# Nanobody design against a MerR family regulator

The target was a MerR family DNA-binding transcriptional regulator from Actinomycetota.

Target sequence: MNGSPDPERESADTGVPPGAELMTPAQVAKMFHVDPKTVTRWAQAGKLTYMRTLGGHRRYRRDEVIDLLRNSTDDE

Starting nanobody, numbered sequentially along the chain: QLQLVESGGGLVQAGGSMRLSCAASRNIGQAIMGWHRQAPGKQRELVAKINADSTSYADSVKGRFTISRDNTKNTVYLQMNSLKVEDTAVYYCAAFLLEILETYWGQGTQVTVSS

Structure prediction before any mutation:
Amino acid sequence: MNGSPDPERESADTGVPPGAELMTPAQVAKMFHVDPKTVTRWAQAGKLTYMRTLGGHRRYRRDEVIDLLRNSTDDE
Amino acid sequence: QLQLVESGGGLVQAGGSMRLSCAASRNIGQAIMGWHRQAPGKQRELVAKINADSTSYADSVKGRFTISRDNTKNTVYLQMNSLKVEDTAVYYCAAFLLEILETYWGQGTQVTVSS
């Protein structure tokens, strides 16, 4: 189960791999120099997976966010 | 939708300088912009990229090349100094549009450095 975020619509998931860090929408937005709503649009379009806290706030895996940044202008 | 047009390439002597331009058809302020190059018989490689104020460079060009952009002109530049024969390549502009997470490429401009 570890590593992959799941949609909030399912049960809460605490399967974050050991050592994985989670980022807030604001932290992701700062990394890319975009508005946090843009990050939410990425998630809603399936371009970035997320999980939710018990309070309903989105969180993003740091490793996935870093990979997105590294692949920005590089070939895949 | 987005179109990128590179210019400024040509023939230059080793040790010389050249500035490449990449004009975008619309606002590039929400994009990570990059320059890549492909020498004959080699794989295309990232040369430089810029996101807002943050820049990064390939080790082979650090200290010699500078990426910059002018958002008022929707243009990204690559200033190339102390050129070497091994810098000979087709240089491509690339834009990673942050709104849609898609990459657009220009058609390239030839840079030839003669010894």

All structures and binding effects described here were computed, and none was measured.

## 1. p.Ile32Leu/p.Ile100Val/p.Leu101Val

This candidate underperformed the starting design in silico and was dropped. Originally, Ile32 in CDR1 lay against target Thr73, while in CDR3 Ile100 grazed target Lys47 and Leu101 rested on target Trp42, Lys47 and Leu68. The mutant could not be placed reliably. A shorter residue 101 may have covered that patch poorly, although the mutations were not separated.

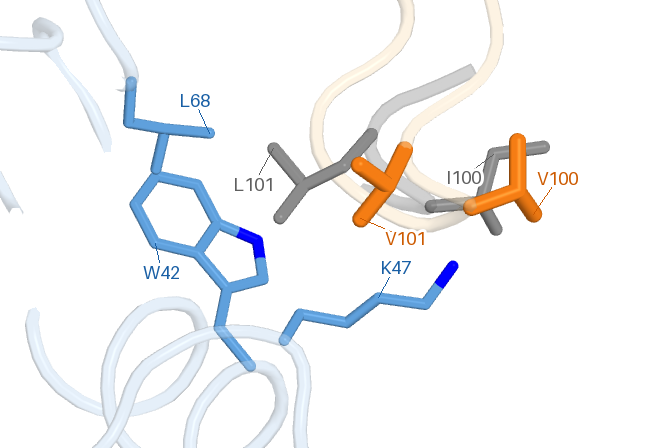
Mutations p.Leu101Val/p.Ile100Val laid onto the earlier pose, with old side chains gray, new ones orange, and target Trp42, Lys47 and Leu68 blue. Here and below, any dashes link polar atoms that lie close in one sampled model; the description keeps to bonds found in a majority of the models.

## 2. p.Ile32Gln

Computed binding went down with p.Ile32Gln, and the start remained the working design. A polar amide replaced the branched hydrocarbon that had touched target Thr73. No dependable complex emerged, suggesting that isoleucine's shape or nonpolar character mattered here.

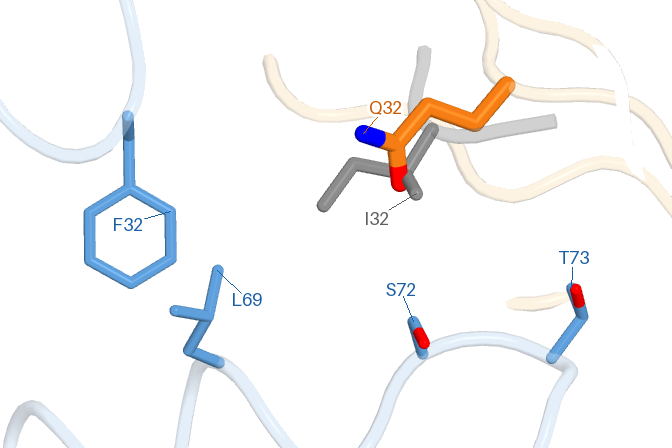
Mutation p.Ile32Gln with target Phe32, Leu69, Ser72 and Thr73.

## 3. p.Ile32Thr/p.Met33Asn

This CDR1 pair was predicted to be deleterious and was discarded. Threonine offered target Thr73 less nonpolar surface, while binder Met33 had made no lasting target contact and may instead have supported the fold. The binding mode became uncertain, and either mutation could have been responsible.

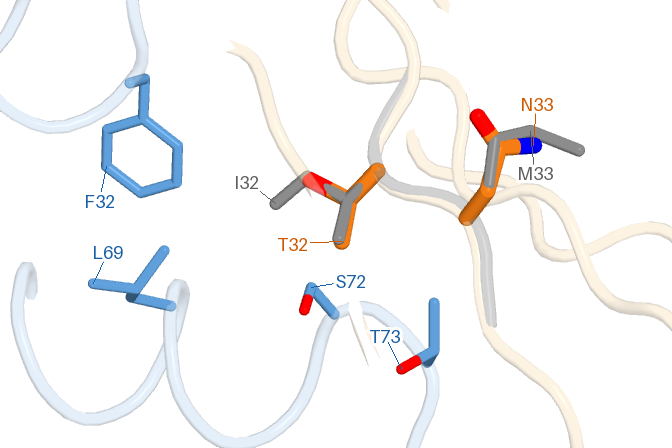
Mutations p.Ile32Thr/p.Met33Asn overlaid on the earlier pose, with target Phe32, Leu69, Ser72 and Thr73.

## 4. p.Lys49Met/p.Ala52Tyr/p.Leu98Met

The combination lowered computed binding and was not kept. In CDR2, Lys49 had brushed target Leu69 and Thr73, and Ala52 had sat against target His33. Leu98 in CDR3 had nestled among target Phe32, Val34 and Trp42, with its backbone hydrogen-bonded to that tryptophan. Tyrosine's bulk or methionine's flexibility might have spoiled the fit, but there was no trustworthy pose to check.

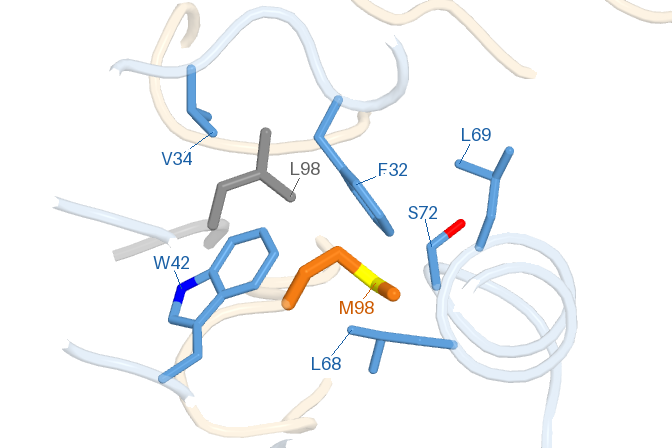
Mutation p.Leu98Met superimposed on the earlier pose, near target Phe32, Val34 and Trp42.

## 5. p.Gly34Lys/p.Phe96Trp/p.Ile100Met

These mutations underperformed in silico and were set aside. Binder Gly34 in CDR1 and Ile100 had only skimmed the target, whereas Phe96 in CDR3 had leaned on target Ser72. No convincing complex resulted, perhaps because lysine and tryptophan needed more room than was available.

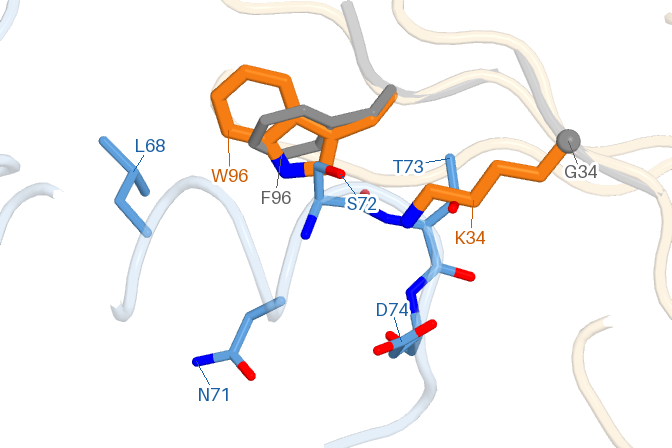
Mutations p.Phe96Trp/p.Gly34Lys laid onto the earlier pose, near target Leu68, Ser72 and Thr73.

## 6. p.Ala94Leu/p.Phe96Arg/p.Leu98Asp

Computed binding fell with these CDR3 mutations, leaving the working design unchanged. Binder Ala94 had lacked a stable contact, but Phe96 and Leu98 had both lain against the target. The new arrangement was unresolved. Burying a charge is costly, so aspartate plausibly suited target Phe32, Val34 and Trp42 poorly, though it was not tested alone.

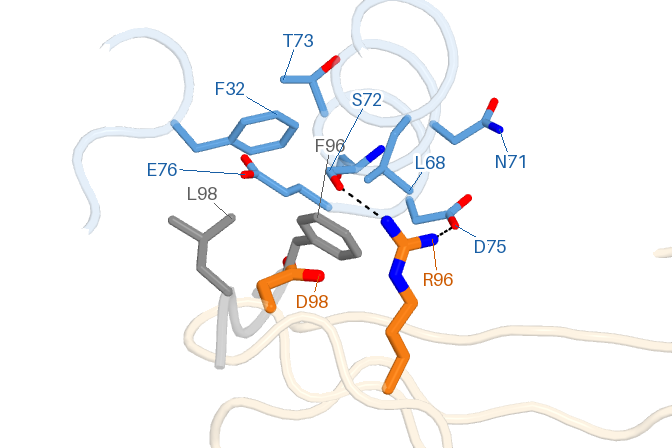
Mutations p.Leu98Asp/p.Phe96Arg with target Phe32, Leu68, Ser72 and their neighbors.

## 7. p.Ser54Glu/p.Thr103Arg

This candidate outperformed the start in silico and became the working design. In CDR2, Ser54 had no steady partner, whereas Glu54 hydrogen-bonded to target His33. In CDR3, Thr103 had bonded to the backbone of target Ser72, while Arg103 reached the backbone of target Asn71 and Asp74 and lay against the latter. Arginine's long reach and hydrogen-bond donors suit exposed carbonyls, but either mutation could have supplied the gain.

Elsewhere, binder Glu99 gained a hydrogen bond to target Thr38, binder Trp105 met target Asp75, and binder His36 lost its packing against target Thr73.

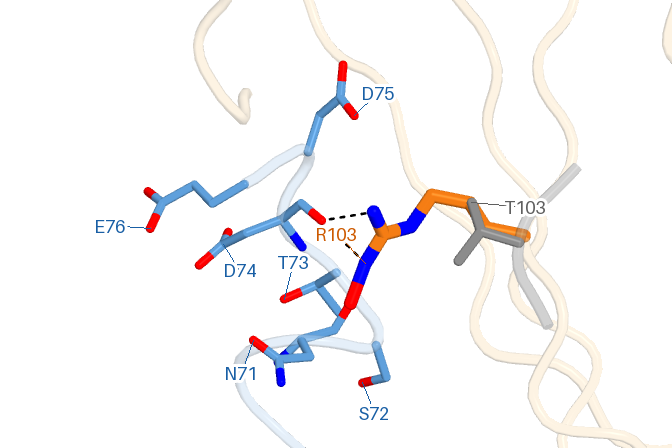
Mutation p.Thr103Arg beside target residues Asn71 through Glu76.

## 8. p.Ala52Gly/p.Leu101Ile

The pair was predicted to be strongly deleterious and was rejected. Glycine removed the methyl group that had met target His33, and isoleucine moved the branch point of the side chain facing target Trp42, Lys47 and Leu68. The loss of a reliable pose could reflect poorer packing, a more flexible CDR2, or both.

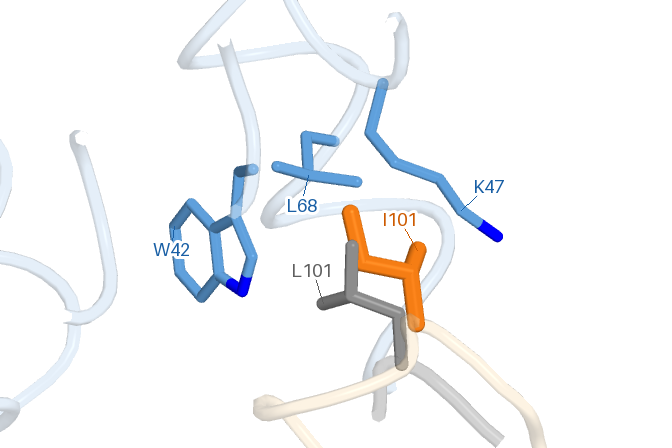
Mutation p.Leu101Ile with target Trp42, Lys47 and Leu68.

## 9. p.Ile32Thr

On its own, p.Ile32Thr sent computed binding sharply down and was not retained. Binder Ile32 had only lightly touched target Leu69, Ser72 and Thr73 in the working design, yet the mutant had no well-defined placement. Those contacts did not explain so large a loss.

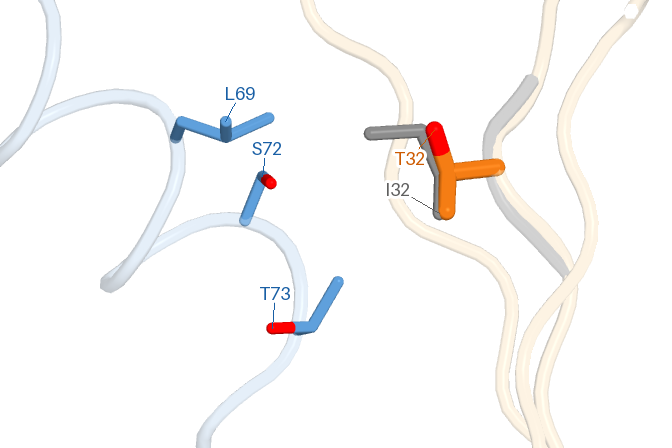
Mutation p.Ile32Thr overlaid on the earlier pose, with target Leu69, Ser72 and Thr73.

## 10. p.Leu98Trp/p.Arg103Ser

This candidate greatly underperformed in silico and was dropped. Binder Leu98 had fitted against target Val34 and Trp42, and Arg103 had bonded to the target backbone at Asn71 and Asp74. No credible complex remained. Tryptophan may have been too large for the first site, and serine too short for the second.

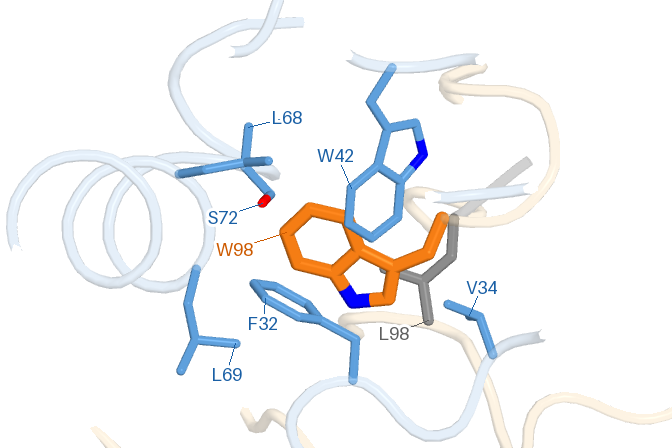
Mutation p.Leu98Trp near target Phe32, Val34, Trp42 and Leu68.

## 11. p.Lys49Gly/p.Asn51Leu/p.Leu101Trp

Computed binding dropped steeply, so these mutations were abandoned. Binder Lys49 had rested on target Thr73, and Asn51 in CDR2 had touched target His33 and bonded to the backbone of target Phe32. Tryptophan might have crowded the target Trp42 patch that binder Leu101 had covered, but with an uncertain pose the cause could not be assigned.

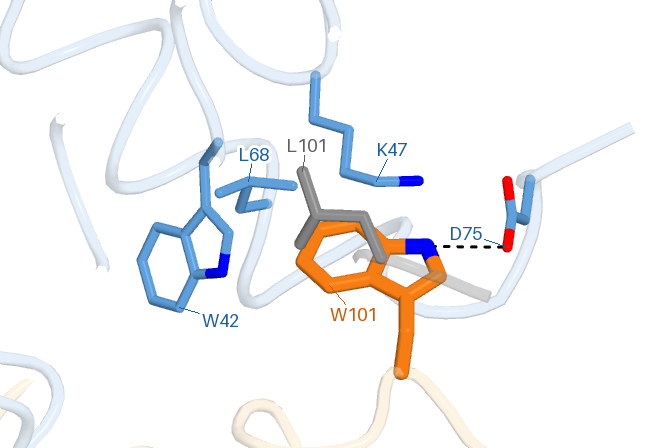
Mutation p.Leu101Trp with target Trp42, Lys47, Leu68 and Asp75.

## 12. p.Gln30Phe/p.Asn51Met

These mutations were predicted to be highly deleterious and were not adopted. Gln30 in CDR1 had contacted target Val34, and methionine lacked the amide with which binder Asn51 had bonded to the target backbone. Either the added ring or the missing bond might explain why no reliable complex was found.

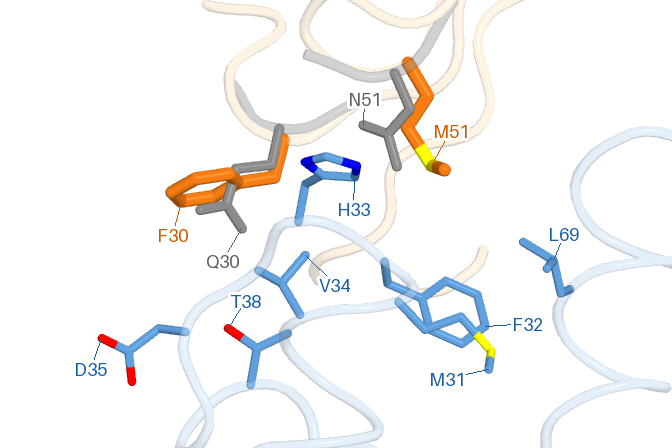
Mutations p.Asn51Met/p.Gln30Phe near target Phe32, His33 and Val34.

## 13. p.Glu54Asp

The mutation p.Glu54Asp was predicted to be neutral, and the working design kept glutamate. Both side chains hydrogen-bonded to target His33, suggesting that this contact tolerated a carboxylate at either length.

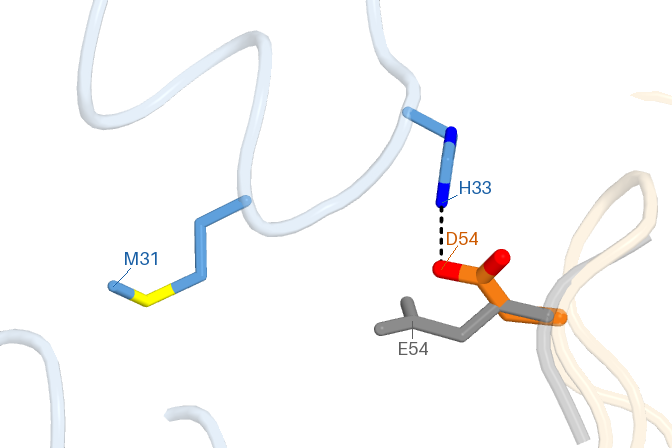
Mutation p.Glu54Asp with target Met31 and His33.

## 14. p.Asn51Phe/p.Glu54Tyr/p.Glu99Asp

The candidate underperformed by a wide margin in silico and was discarded. Aromatic rings replaced the CDR2 residues that had bonded to target Phe32 and His33. In CDR3, aspartate shortened the side chain that had bonded to target Thr38 and formed a salt bridge with target Arg41. Disturbing these polar contacts together may have been why the binding mode was left undefined.

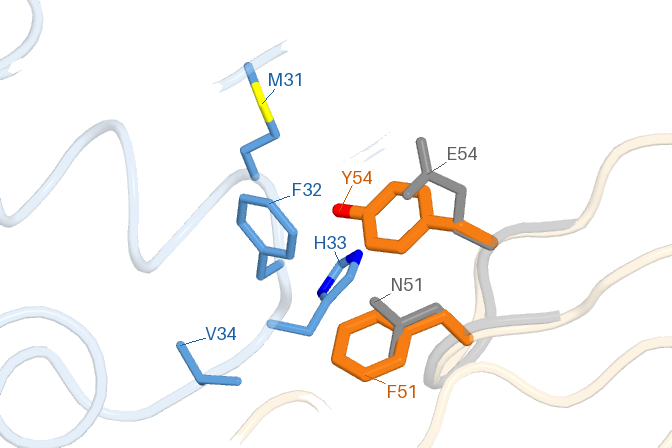
Mutations p.Asn51Phe/p.Glu54Tyr laid onto the earlier pose, with target Met31, Phe32, His33 and Val34.

## 15. p.Ile100Thr

Computed binding went up greatly with p.Ile100Thr, which joined the working design. Binder Ile100 had held no steady contact, whereas Thr100 hydrogen-bonded through its backbone to target Lys47. Because the bond used the backbone, the smaller, more polar side chain probably helped indirectly, perhaps by letting CDR3 settle differently.

Binder His36 also gained a hydrogen bond to target Thr73, and binder Lys49 bonded to the backbone of target Leu69 and Arg70. In exchange, binder Gln30 lost its packing against target Val34, and binder Asn51 and Glu99 lost their bonds to target Phe32 and Thr38, respectively.

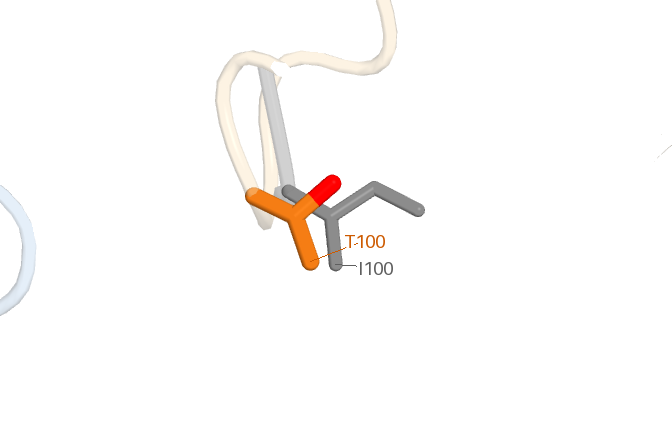
Mutation p.Ile100Thr, with no target residue near enough to be drawn.

## 16. p.Leu98Trp

Alone, p.Leu98Trp was predicted to be severely deleterious, so leucine stayed. It had fitted among target Phe32, Val34 and Trp42 while its backbone bonded to the last of these. The mutant could not be docked with confidence, suggesting that this hydrophobic site had no room for an indole ring.

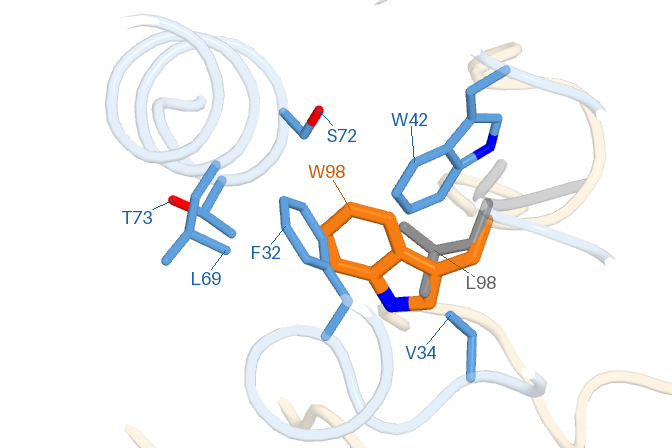
Mutation p.Leu98Trp near target Phe32, Val34, Trp42 and Leu69.

## 17. p.Asn51Leu/p.Ser56Glu/p.Phe96Met

This combination was predicted to be beneficial and became the working design. Binder Asn51 had by then only grazed the target, and Leu51 packed against target Phe32 and His33. Binder Met96 kept phenylalanine's contacts with target Leu68 and Ser72, while position 56 in CDR2 had no stable partner before or after.

Leucine at 51 had also appeared in candidate 11, but with different companions and while asparagine still made its hydrogen bond. With that bond gone, nonpolar packing may have been the better use of the position, although its contribution was not isolated.

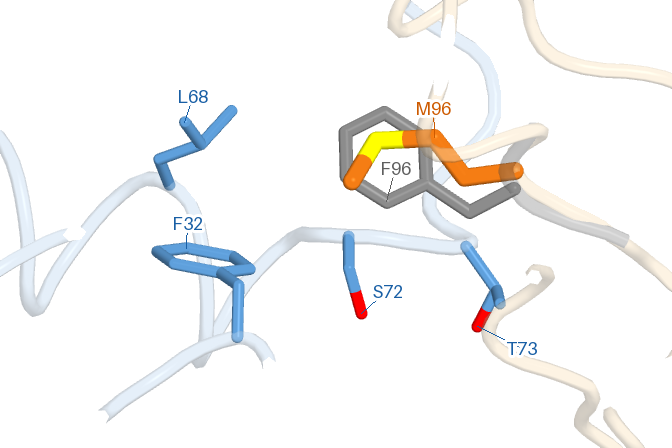
Mutation p.Phe96Met with target Phe32, Leu68, Ser72 and Thr73.

## 18. p.Ala52Val/p.Arg103Thr

Computed binding went far down, and the pair was rejected. Binder Val52 still touched target His33, as alanine had. Binder Arg103 had bonded to the backbone of target Asn71, Ser72 and Asp74 and lain against target Ser72 and Glu76, whereas Thr103 held no lasting contact. Binder His36 and Met96 also lost packing against target Thr73 and Leu68, respectively. Losing arginine was the likelier cause, though valine could have contributed.

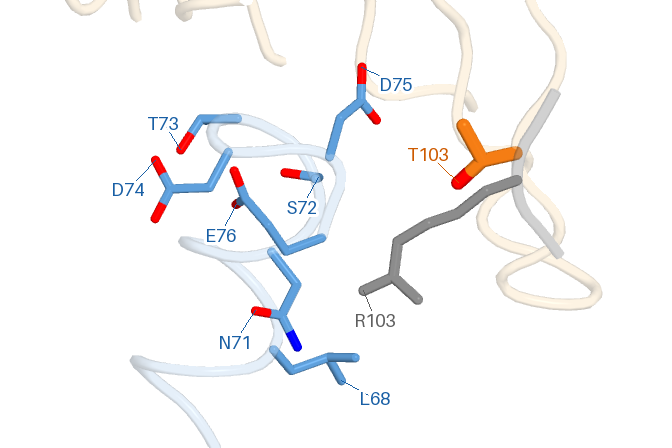
Mutation p.Arg103Thr with target Leu68 and Asn71 through Glu76.

## The final design and the target's preferences

Candidate 17 was the best design overall and far outperformed the start in silico, with a confidently predicted interface. It carried p.Asn51Leu/p.Ser54Glu/p.Ser56Glu/p.Phe96Met/p.Ile100Thr/p.Thr103Arg.

Final sequence: QLQLVESGGGLVQAGGSMRLSCAASRNIGQAIMGWHRQAPGKQRELVAKILADETEYADSVKGRFTISRDNTKNTVYLQMNSLKVEDTAVYYCAAMLLETLERYWGQGTQVTVSS

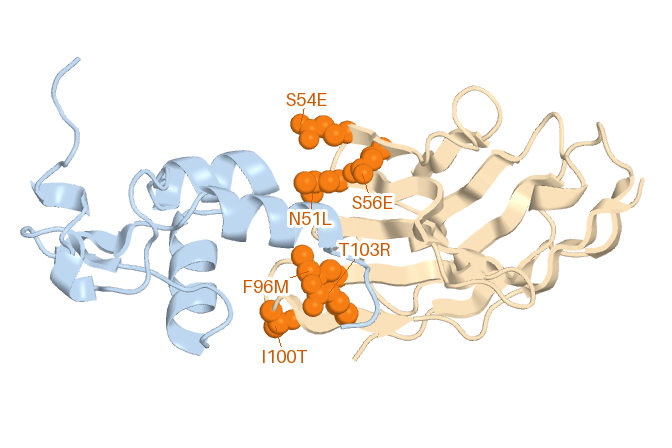
The final complex, with the target pale blue, the binder pale orange, and side chains that differ from the start as orange spheres.

The predictions favored medium-sized nonpolar side chains against the target's hydrophobic surface. Binder Leu98 covered target Phe32, Val34 and Trp42, and binder Leu101 covered target Trp42, Lys47 and Leu68, supported by binder Ile32, Leu51 and Met96. Beside target His33, the favored binder had a small Ala52 and an acidic residue at 54.

Along target Leu69 to Glu76, the predictions favored hydrogen-bond donors able to reach the backbone, namely binder His36, Lys49 and Arg103. Framework Arg44 added a salt bridge to target Asp75, and framework Trp105 lay against target Asp74 and Asp75. Threonine was strongly preferred to isoleucine at binder position 100, although it was not among the final contacts.

The clearest changes to avoid in the binder, each predicted to be deleterious alone, were tryptophan at 98 and glutamine or threonine at 32. Reshaping Leu101, resizing Ala52 and shortening Arg103 were also disfavored, but that evidence came only from combined mutations.